# Fitting a helical minibinder to the HycI peptidase

This site poses the problem of covering a greasy patch that has charged edges. Leucine, proline, phenylalanine and isoleucine side chains sit close to several glutamates, so a binder has to bury nonpolar surface while accommodating the acids around it. The target is the hydrogenase maturation peptidase HycI from an unclassified Candidatus Bathyarchaeota archaeon.

Target sequence: MMDSSLELHDQLYAWLKGCQRLVVIGIGNPLRGDDAIGLKVIQKLSRKIPENVRLLECGVIPENYFSKIEEFKPTHVLMIDAAHLNGEAGASRLISIEEIAGTALSTHTLPLSFLAEIIKQNIGADVKLLGIQPESVEFKEGLSPKLQEASRKIADLVMKVIKESFQDTASNEIRAKRFSC

Starting binder, 65 residues: SLEEKMEKAVEGLSPEKREEFEEAMEILRAFYRWAERKAKKKGGKPDPEEFRRLKKQIFDRVMRR

Modelled complex:
């Protein structure tokens, strides 16, 4: 069986070929255990993000959410969230809009599919979901130990693919540019 | 009315489905306000029937599960 991190790297790399401007949206509920994984990955990405990448956290949708996305004019949007992949905790996979809409992958399946459809139809970006298998989504703060480690590994992998896909002139800004939901 | 029937049905959903519906509705409201601002620049308003239709789509998807 292929190593899932190598498979994810190849899926992301292939998808991001020709990407000019990327929005990464972290989704989750910080009060529901591993359901916070998307938010944690975004937080770990924030330190040295390229100028052509924008980070958004999506726990509360601000009124100017879509205008912020539209103004950036993304060619690609990557959403990151917990998803039930029938795998071990921390397993991850790149998932198409069509697959999101057709399955019950997470407690956020409907909001995610609806958000992805709006972005595709009204802004025109190519949208995919990076789904991450949770261990527990019970009502509590904090990721399980397995998902805390997965958040670091996935953030490193996503950053690596972003840099491989872009000629990064390195922003002099220390902190990533992101918008809170 | 259909709107009233949907609202009552949402009250009867499991906590998980209700949260999912509410999160999708927050996205729809943000989308509507964005569409409203764009339409206002042209002296118009967004199509309210489209937003009612989208709300029904969200509802139908929640109930299907």
């Amino acid at each position: 069986m292929m190593d899932s991190s190598l498979e994810l790297h190849d899926q992301l790399y292939a998808w991001l070929k020709g990407c000019q401007r990327l929005v990464v949206i972290g989704i989750g509920n910080p009060l529901r255990g591993d359901d916070a994984i998307g938010l944690k990955v975004i937080q770990k990405l924030s330190r040295k993000i390229p100028e052509n990448v924008r980070l958004l956290e999506c726990g509360v949708i601000p009124e100017n959410y879509f205008s912020k996305i539209e103004e950036f004019k993304p060619t690609h949007v990557l959403m990151i969230d917990a998803a039930h992949l029938n795998g071990e905790a921390g397993a991850s996979r790149l998932i198409s809009i069509e697959e999101i809409a057709g399955t019950a992958l997470s407690t956020h399946t409907l909001p995610l599919s609806f958000l992805a459809e709006i972005i595709k139809q009204n802004i025109g970006a190519d949208v995919k979901l990076l789904g991450i298998q949770p261990e527990s989504v019970e009502f509590k703060e904090g990721l399980s130990p397995k998902l805390q480690e997965a958040s670091r590994k996935i953030a490193d992998l996503v950053m690596k693919v972003i840099k491989e896909s872009f000629q990064d002139t390195a922003s002099n800004e220390i902190r990533a540019k992101r918008f809170s939901c | 009315s259909l709107e009233e029937k949907m609202e009552k049905a949402v009250e009867g959903l499991s906590p998980e489905k209700r949260e999912e519906f509410e999160e999708a509705m927050e996205i729809l409201r943000a989308f509507y306000r964005w569409a409203e601002r764009k339409a206002k620049k042209k002296g118009g308003k967004p199509d309210p029937e489209e937003f009612r239709r989208l709300k029904k789509q969200i509802f139908d998807r929640v109930m299907r599960r």

The structures and binding effects described here may be plausible, but all are computed and none is measured. The binder meets the site with its second and third helices. Each candidate is compared with the parent sequence, meaning the best design up to that point.

## First contacts on the second and third helices

A24G seems, in the model, to diminish affinity. The binder's A24, in the second helix, rests against target L110 and P111, whereas glycine only grazes F114. Binder E20 and R37 also lose hydrogen bonds to the target backbone. Removing the methyl group probably costs both packing and helix stability, so alanine stays.

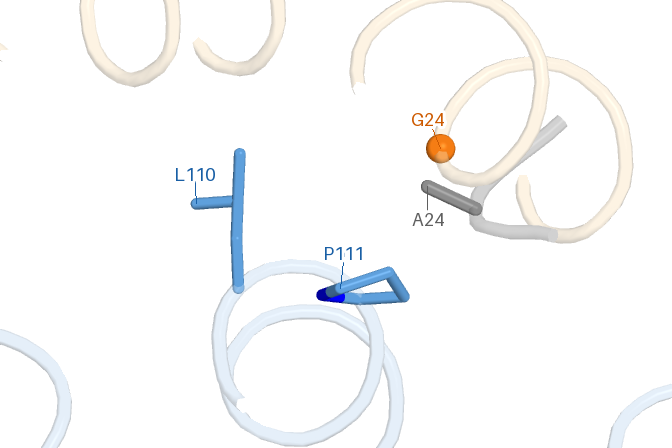
A24G beside target L110 and P111, with the old side chain in gray, the new one in orange and target residues in blue. Throughout, dashed lines are the polar contacts of just the one model drawn; the discussion ignores those that don't recur across predictions.

If the binder takes on K38M, its engagement with the target will likely be severely impaired. K38, farther along the same helix, forms a salt bridge with target E70. Methionine has a similar length but no charge, and the model cannot place this candidate with confidence. The missing ion pair is a reasonable suspect, although there is no reliable structure to check.

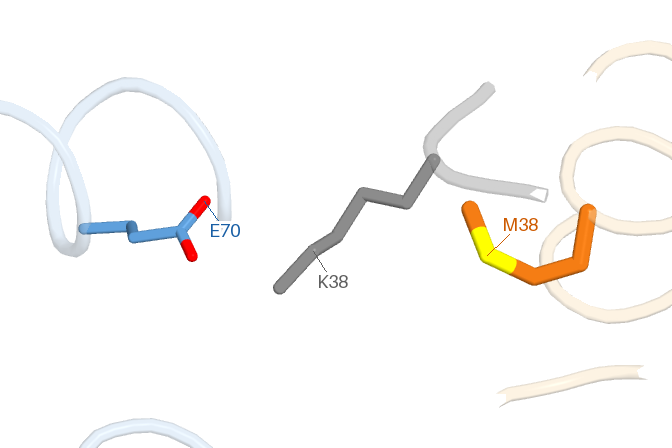
K38M near target E70, with the variant laid onto the earlier design's pose.

Bearing R61K, the binder is predicted to bind with about the same strength. R61, in the third helix, lies against target L110 and pairs with E117. Lysine keeps the L110 contact but drops the salt bridge, and binder L54 loses touch with target F114. That ion pair appears dispensable here, but with nothing gained, the parent keeps arginine.

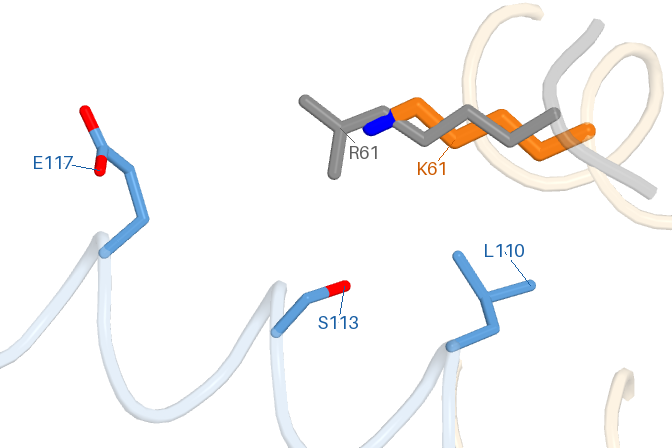
R61K with target L110, S113 and E117.

## The near end of the second helix

In the event of E19Y, affinity will probably decrease. Binder E19 makes a salt bridge with target R32, while tyrosine lies against target N29 instead. A ring on a polar side chain seems a poor trade for complementary charges, and the mutation is dropped.

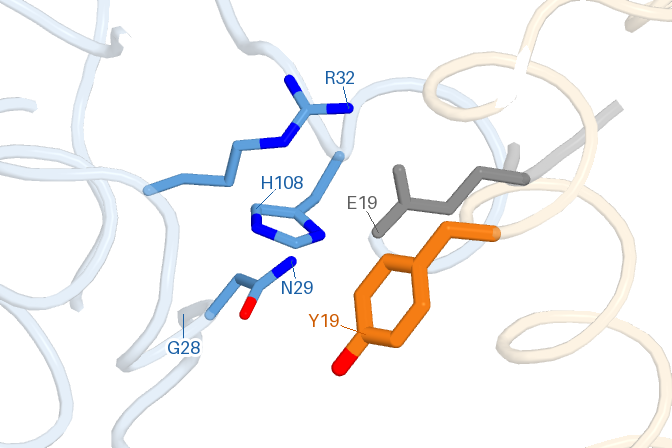
E19Y near target G28, N29, R32 and H108.

E23R is predicted to enhance affinity. Binder E23 hydrogen-bonds to target H108 and touches P111. Arginine keeps the P111 contact, donates a hydrogen bond to the backbone of V60 and forms a salt bridge with E63.

The neighbors adjust too. Binder I27 and A30 now meet target E63, while E20 loses its backbone hydrogen bond to L110, A24 leaves L110, and I27 leaves target I61. Binder E26 also ends up near E63, a potentially repulsive pairing. The new arginine contacts apparently outweigh these costs, and E23R becomes part of the parent sequence.

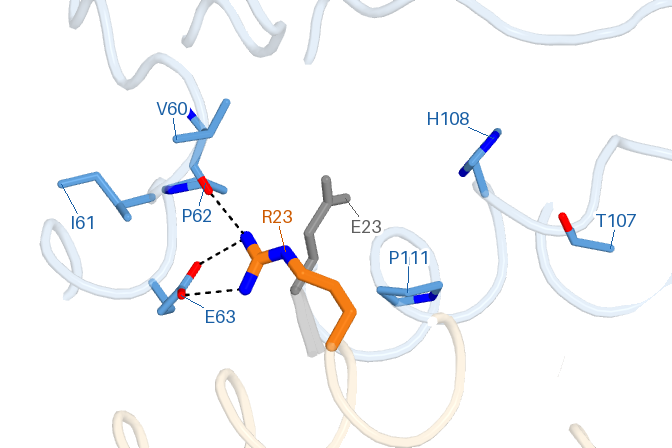
E23R with target V60, E63, H108 and P111.

## The second helix against F66, E70 and P111

With K38R, the binder's engagement will likely be much impaired. In the current parent, K38 both lies against target E70 and pairs with its charge. Arginine keeps the salt bridge but loses the packing. Although binder W34 gains a hydrogen bond to E70, R23 loses its links to V60 and E63. Positive charge alone is evidently insufficient, perhaps because the bulkier guanidinium shifts how the helix sits.

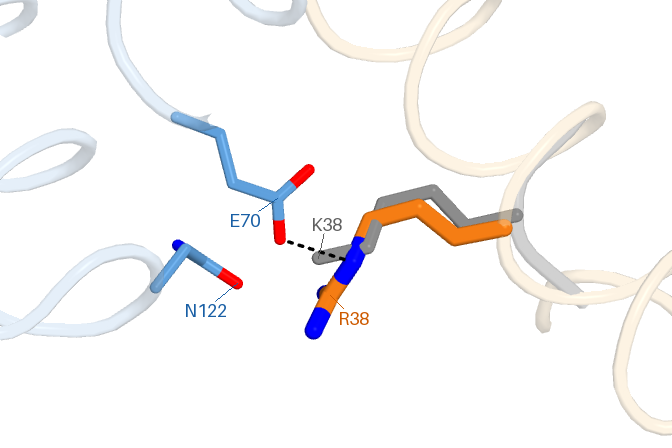
K38R with target E70 and N122.

Bearing W34N, the binder is expected to bind far less strongly. Its W34 spreads across target F66, S67, E70, N122 and I123 and hydrogen-bonds to S67. Asparagine merely brushes F66, S67 and E70. Such a short, polar side chain presumably cannot cover the surface that the indole does.

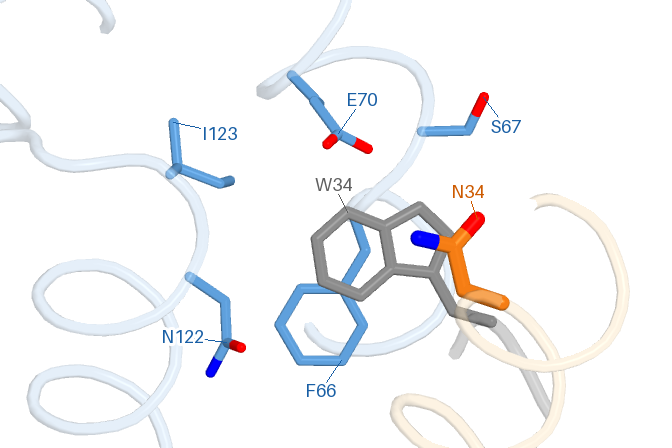
W34N with target F66, S67, E70, N122 and I123.

In the event of F31M, affinity will probably fall. Binder F31, about a turn before W34, contacts target F66, I118 and N122. Methionine retains F66 and I118 but misses N122, and binder K38 no longer packs against E70. The broad, rigid ring seems to fill this space better than a flexible chain.

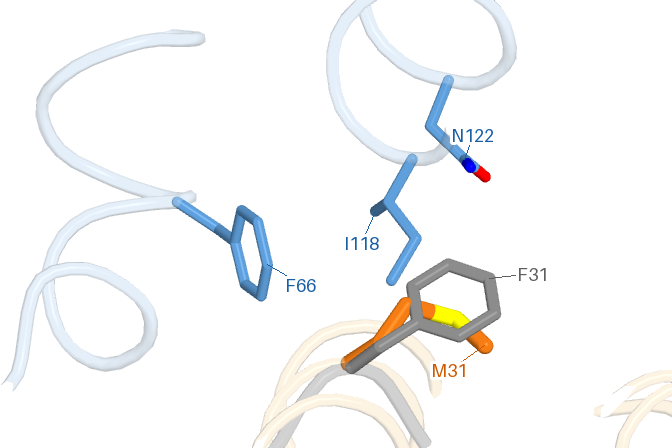
F31M with target F66, I118 and N122.

I27L seems to diminish predicted affinity sharply. Binder I27 nestles against target E63, P111 and L115. Leucine keeps the latter two and exchanges E63 for F66 and F114, which looks like respectable hydrophobic packing. However, binder R23 again loses its bonds to V60 and E63. My inference is that isoleucine's branching close to the backbone suits the helix placement that R23 needs.

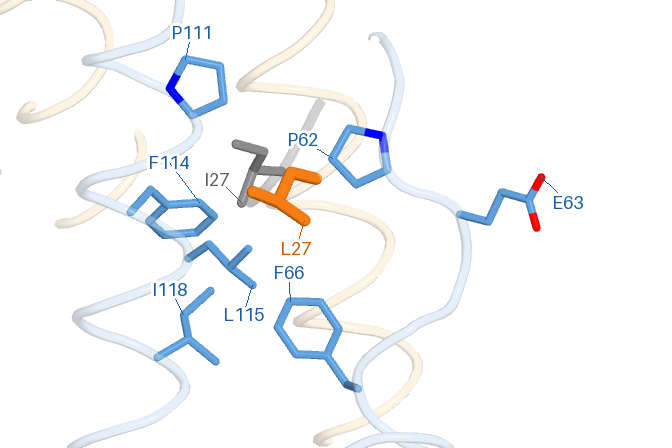
I27L among target E63, F66, P111, F114 and L115.

If the binder takes on K38A, its engagement will likely be greatly impaired. Alanine has neither the reach to lie against target E70 nor the charge to pair with it, and no dependable binding geometry emerges. Taken with methionine and arginine, this suggests that the position needs lysine's particular combination of shape and charge.

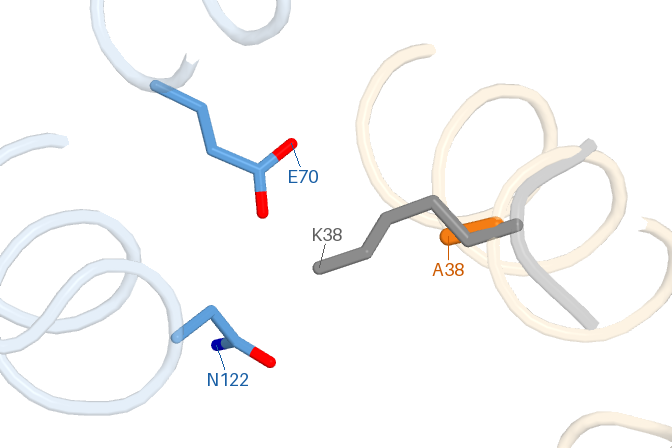
K38A near target E70 and N122, with the variant laid onto the earlier design's pose.

## Long side chains around the patch

Bearing R23N, the binder is predicted to bind less strongly. Asparagine still touches target P111 but makes neither the V60 backbone hydrogen bond nor the E63 salt bridge. Binder E20 and A24 recover their earlier contacts with L110, and E26 is no longer close to E63, but these changes apparently do not compensate.

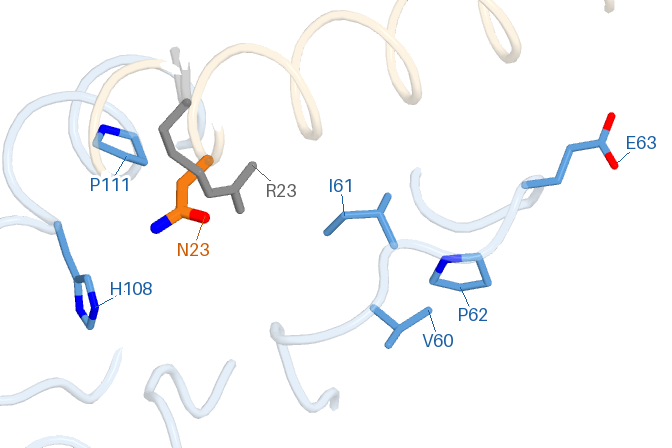
R23N with target V60, E63, H108 and P111.

In the event of W34R, affinity will probably drop steeply. With target E70 nearby, a positive charge might look attractive, but it replaces the binder's broad ring over F66 and I123, and the model finds no convincing way to seat this candidate. As with asparagine, the lost aromatic surface is the likely problem.

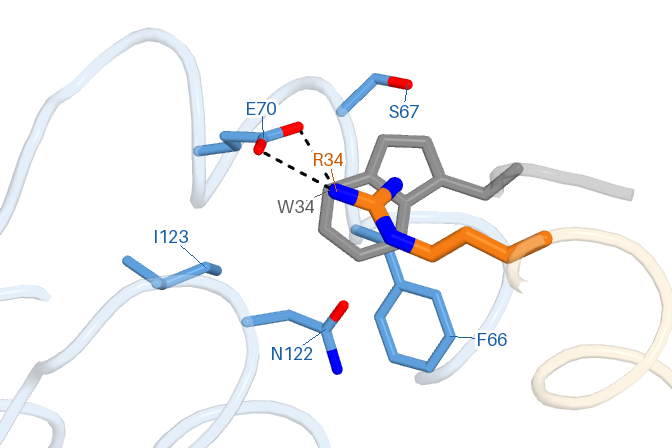
W34R with target F66, S67, E70, N122 and I123.

R61F appears to diminish affinity in the model. The binder's arginine lies along target L110 and pairs with E117, while phenylalanine does neither and only skims P111 and S113. Binder R23 and I27 pick up L110 as E20 loses it. Since lysine is tolerated without the salt bridge, what probably matters is a long, flexible chain that can lie against L110 while keeping its charged tip in water.

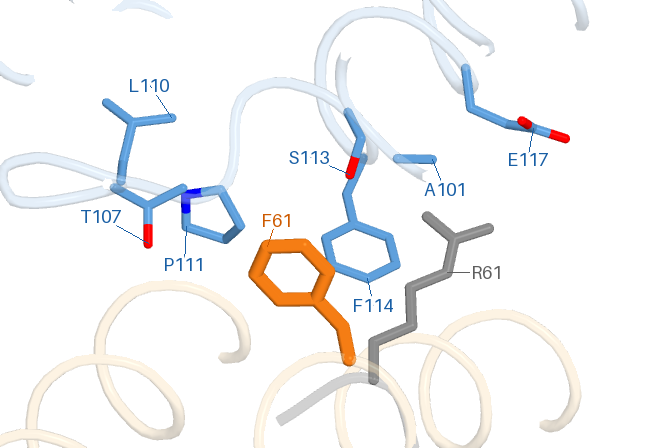
R61F near target L110, P111, S113 and E117.

If the binder takes on R23Q, its engagement will likely be weakened. Glutamine is longer than asparagine, yet it too keeps only the contact with target P111. Binder I27 and A30 move off E63 and meet target I61 and F66, respectively. Both neutral amides lose to arginine, as the original glutamate does, which points to a need for reach and positive charge together. R23 stays.

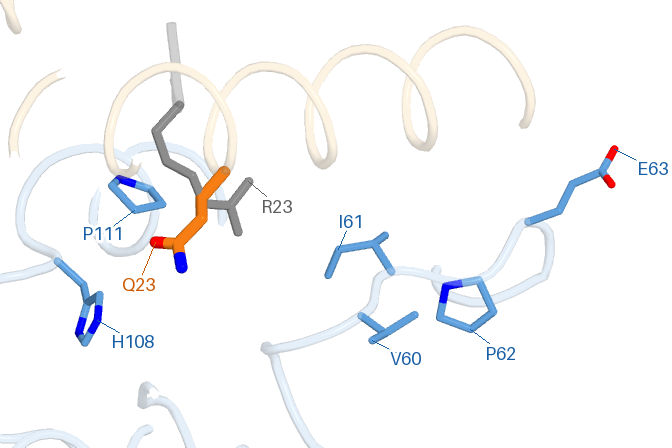
R23Q with target V60, E63, H108 and P111.

## The rim beside F114 and L110

Bearing Q57K, the binder is predicted to bind more strongly. Q57, in the third helix, makes only glancing contact with target F114 and E117. Lysine lays its hydrocarbon stem against F114 and forms a salt bridge with E117. It seems to suit both the nonpolar patch and its acidic edge, and Q57K joins the parent sequence.

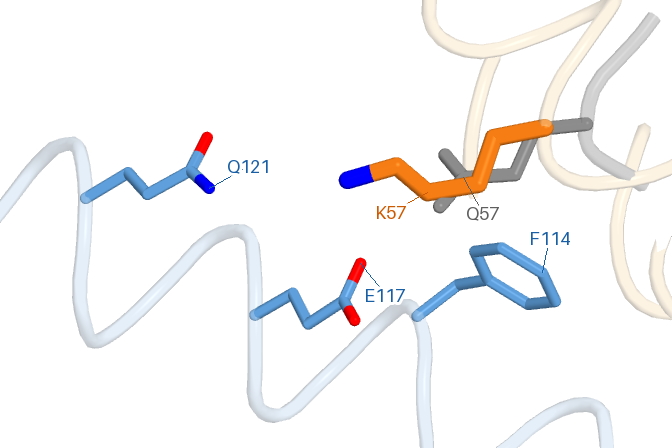
Q57K with target F114, E117 and Q121.

In the event of E20S, affinity will probably stay about where it is. Binder E20, early in the second helix, leans on target L110, whereas serine hydrogen-bonds to the backbone of T107. The exchange looks roughly even, so the parent keeps glutamate.

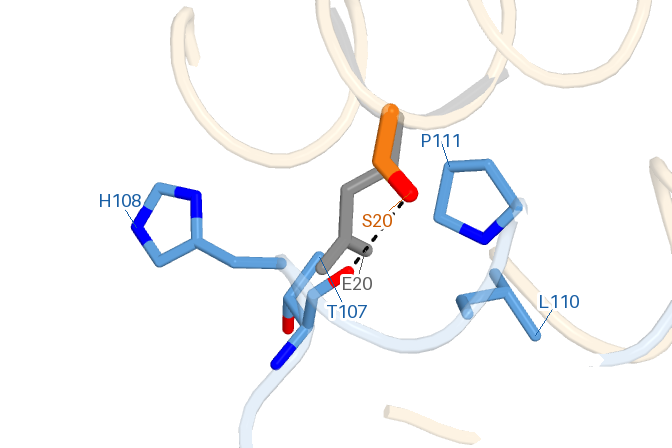
E20S with target T107, H108, L110 and P111.

## What the target asks of a binder

The best design overall is E23R+Q57K, which is predicted to bind better than the starting sequence and has a confidently modelled interface.

Final sequence: SLEEKMEKAVEGLSPEKREEFERAMEILRAFYRWAERKAKKKGGKPDPEEFRRLKKKIFDRVMRR

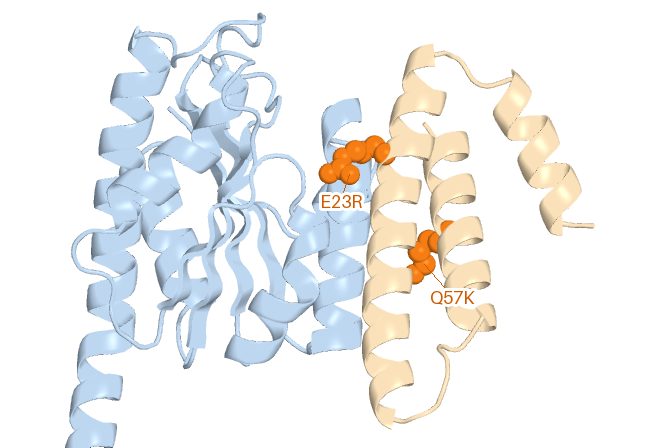
The whole final complex, with the target in pale blue, the binder in pale orange and the side chains that differ from the start as orange spheres.

The predictions favor a closely fitted nonpolar stripe along the binder's second helix. It has alanine at 24 against target P111 and F114, isoleucine at 27 against P111 and L115, phenylalanine at 31 against F66 and I118, and tryptophan at 34 across F66 and I123. On the third helix, binder I58 and V62 cover target F114 and L110, though neither is varied here.

Around that stripe, the predictions favor long, positive side chains facing the target's glutamates: arginine at binder position 23 for E63 and the V60 backbone, lysine at 38 for E70, and lysine at 57 for E117 and F114. Position 61 accepts arginine or lysine, at least before Q57K is added, and position 20 accepts glutamate or serine.

The changes to avoid, by these predictions, are glycine at 24, tyrosine at 19, phenylalanine at 61, neutral amides at 23, and loss of the rings at 31 or 34. Even conservative swaps deserve caution, since I27L and K38R are among the most damaging in the model, and both disturb R23's contacts away from the mutated position.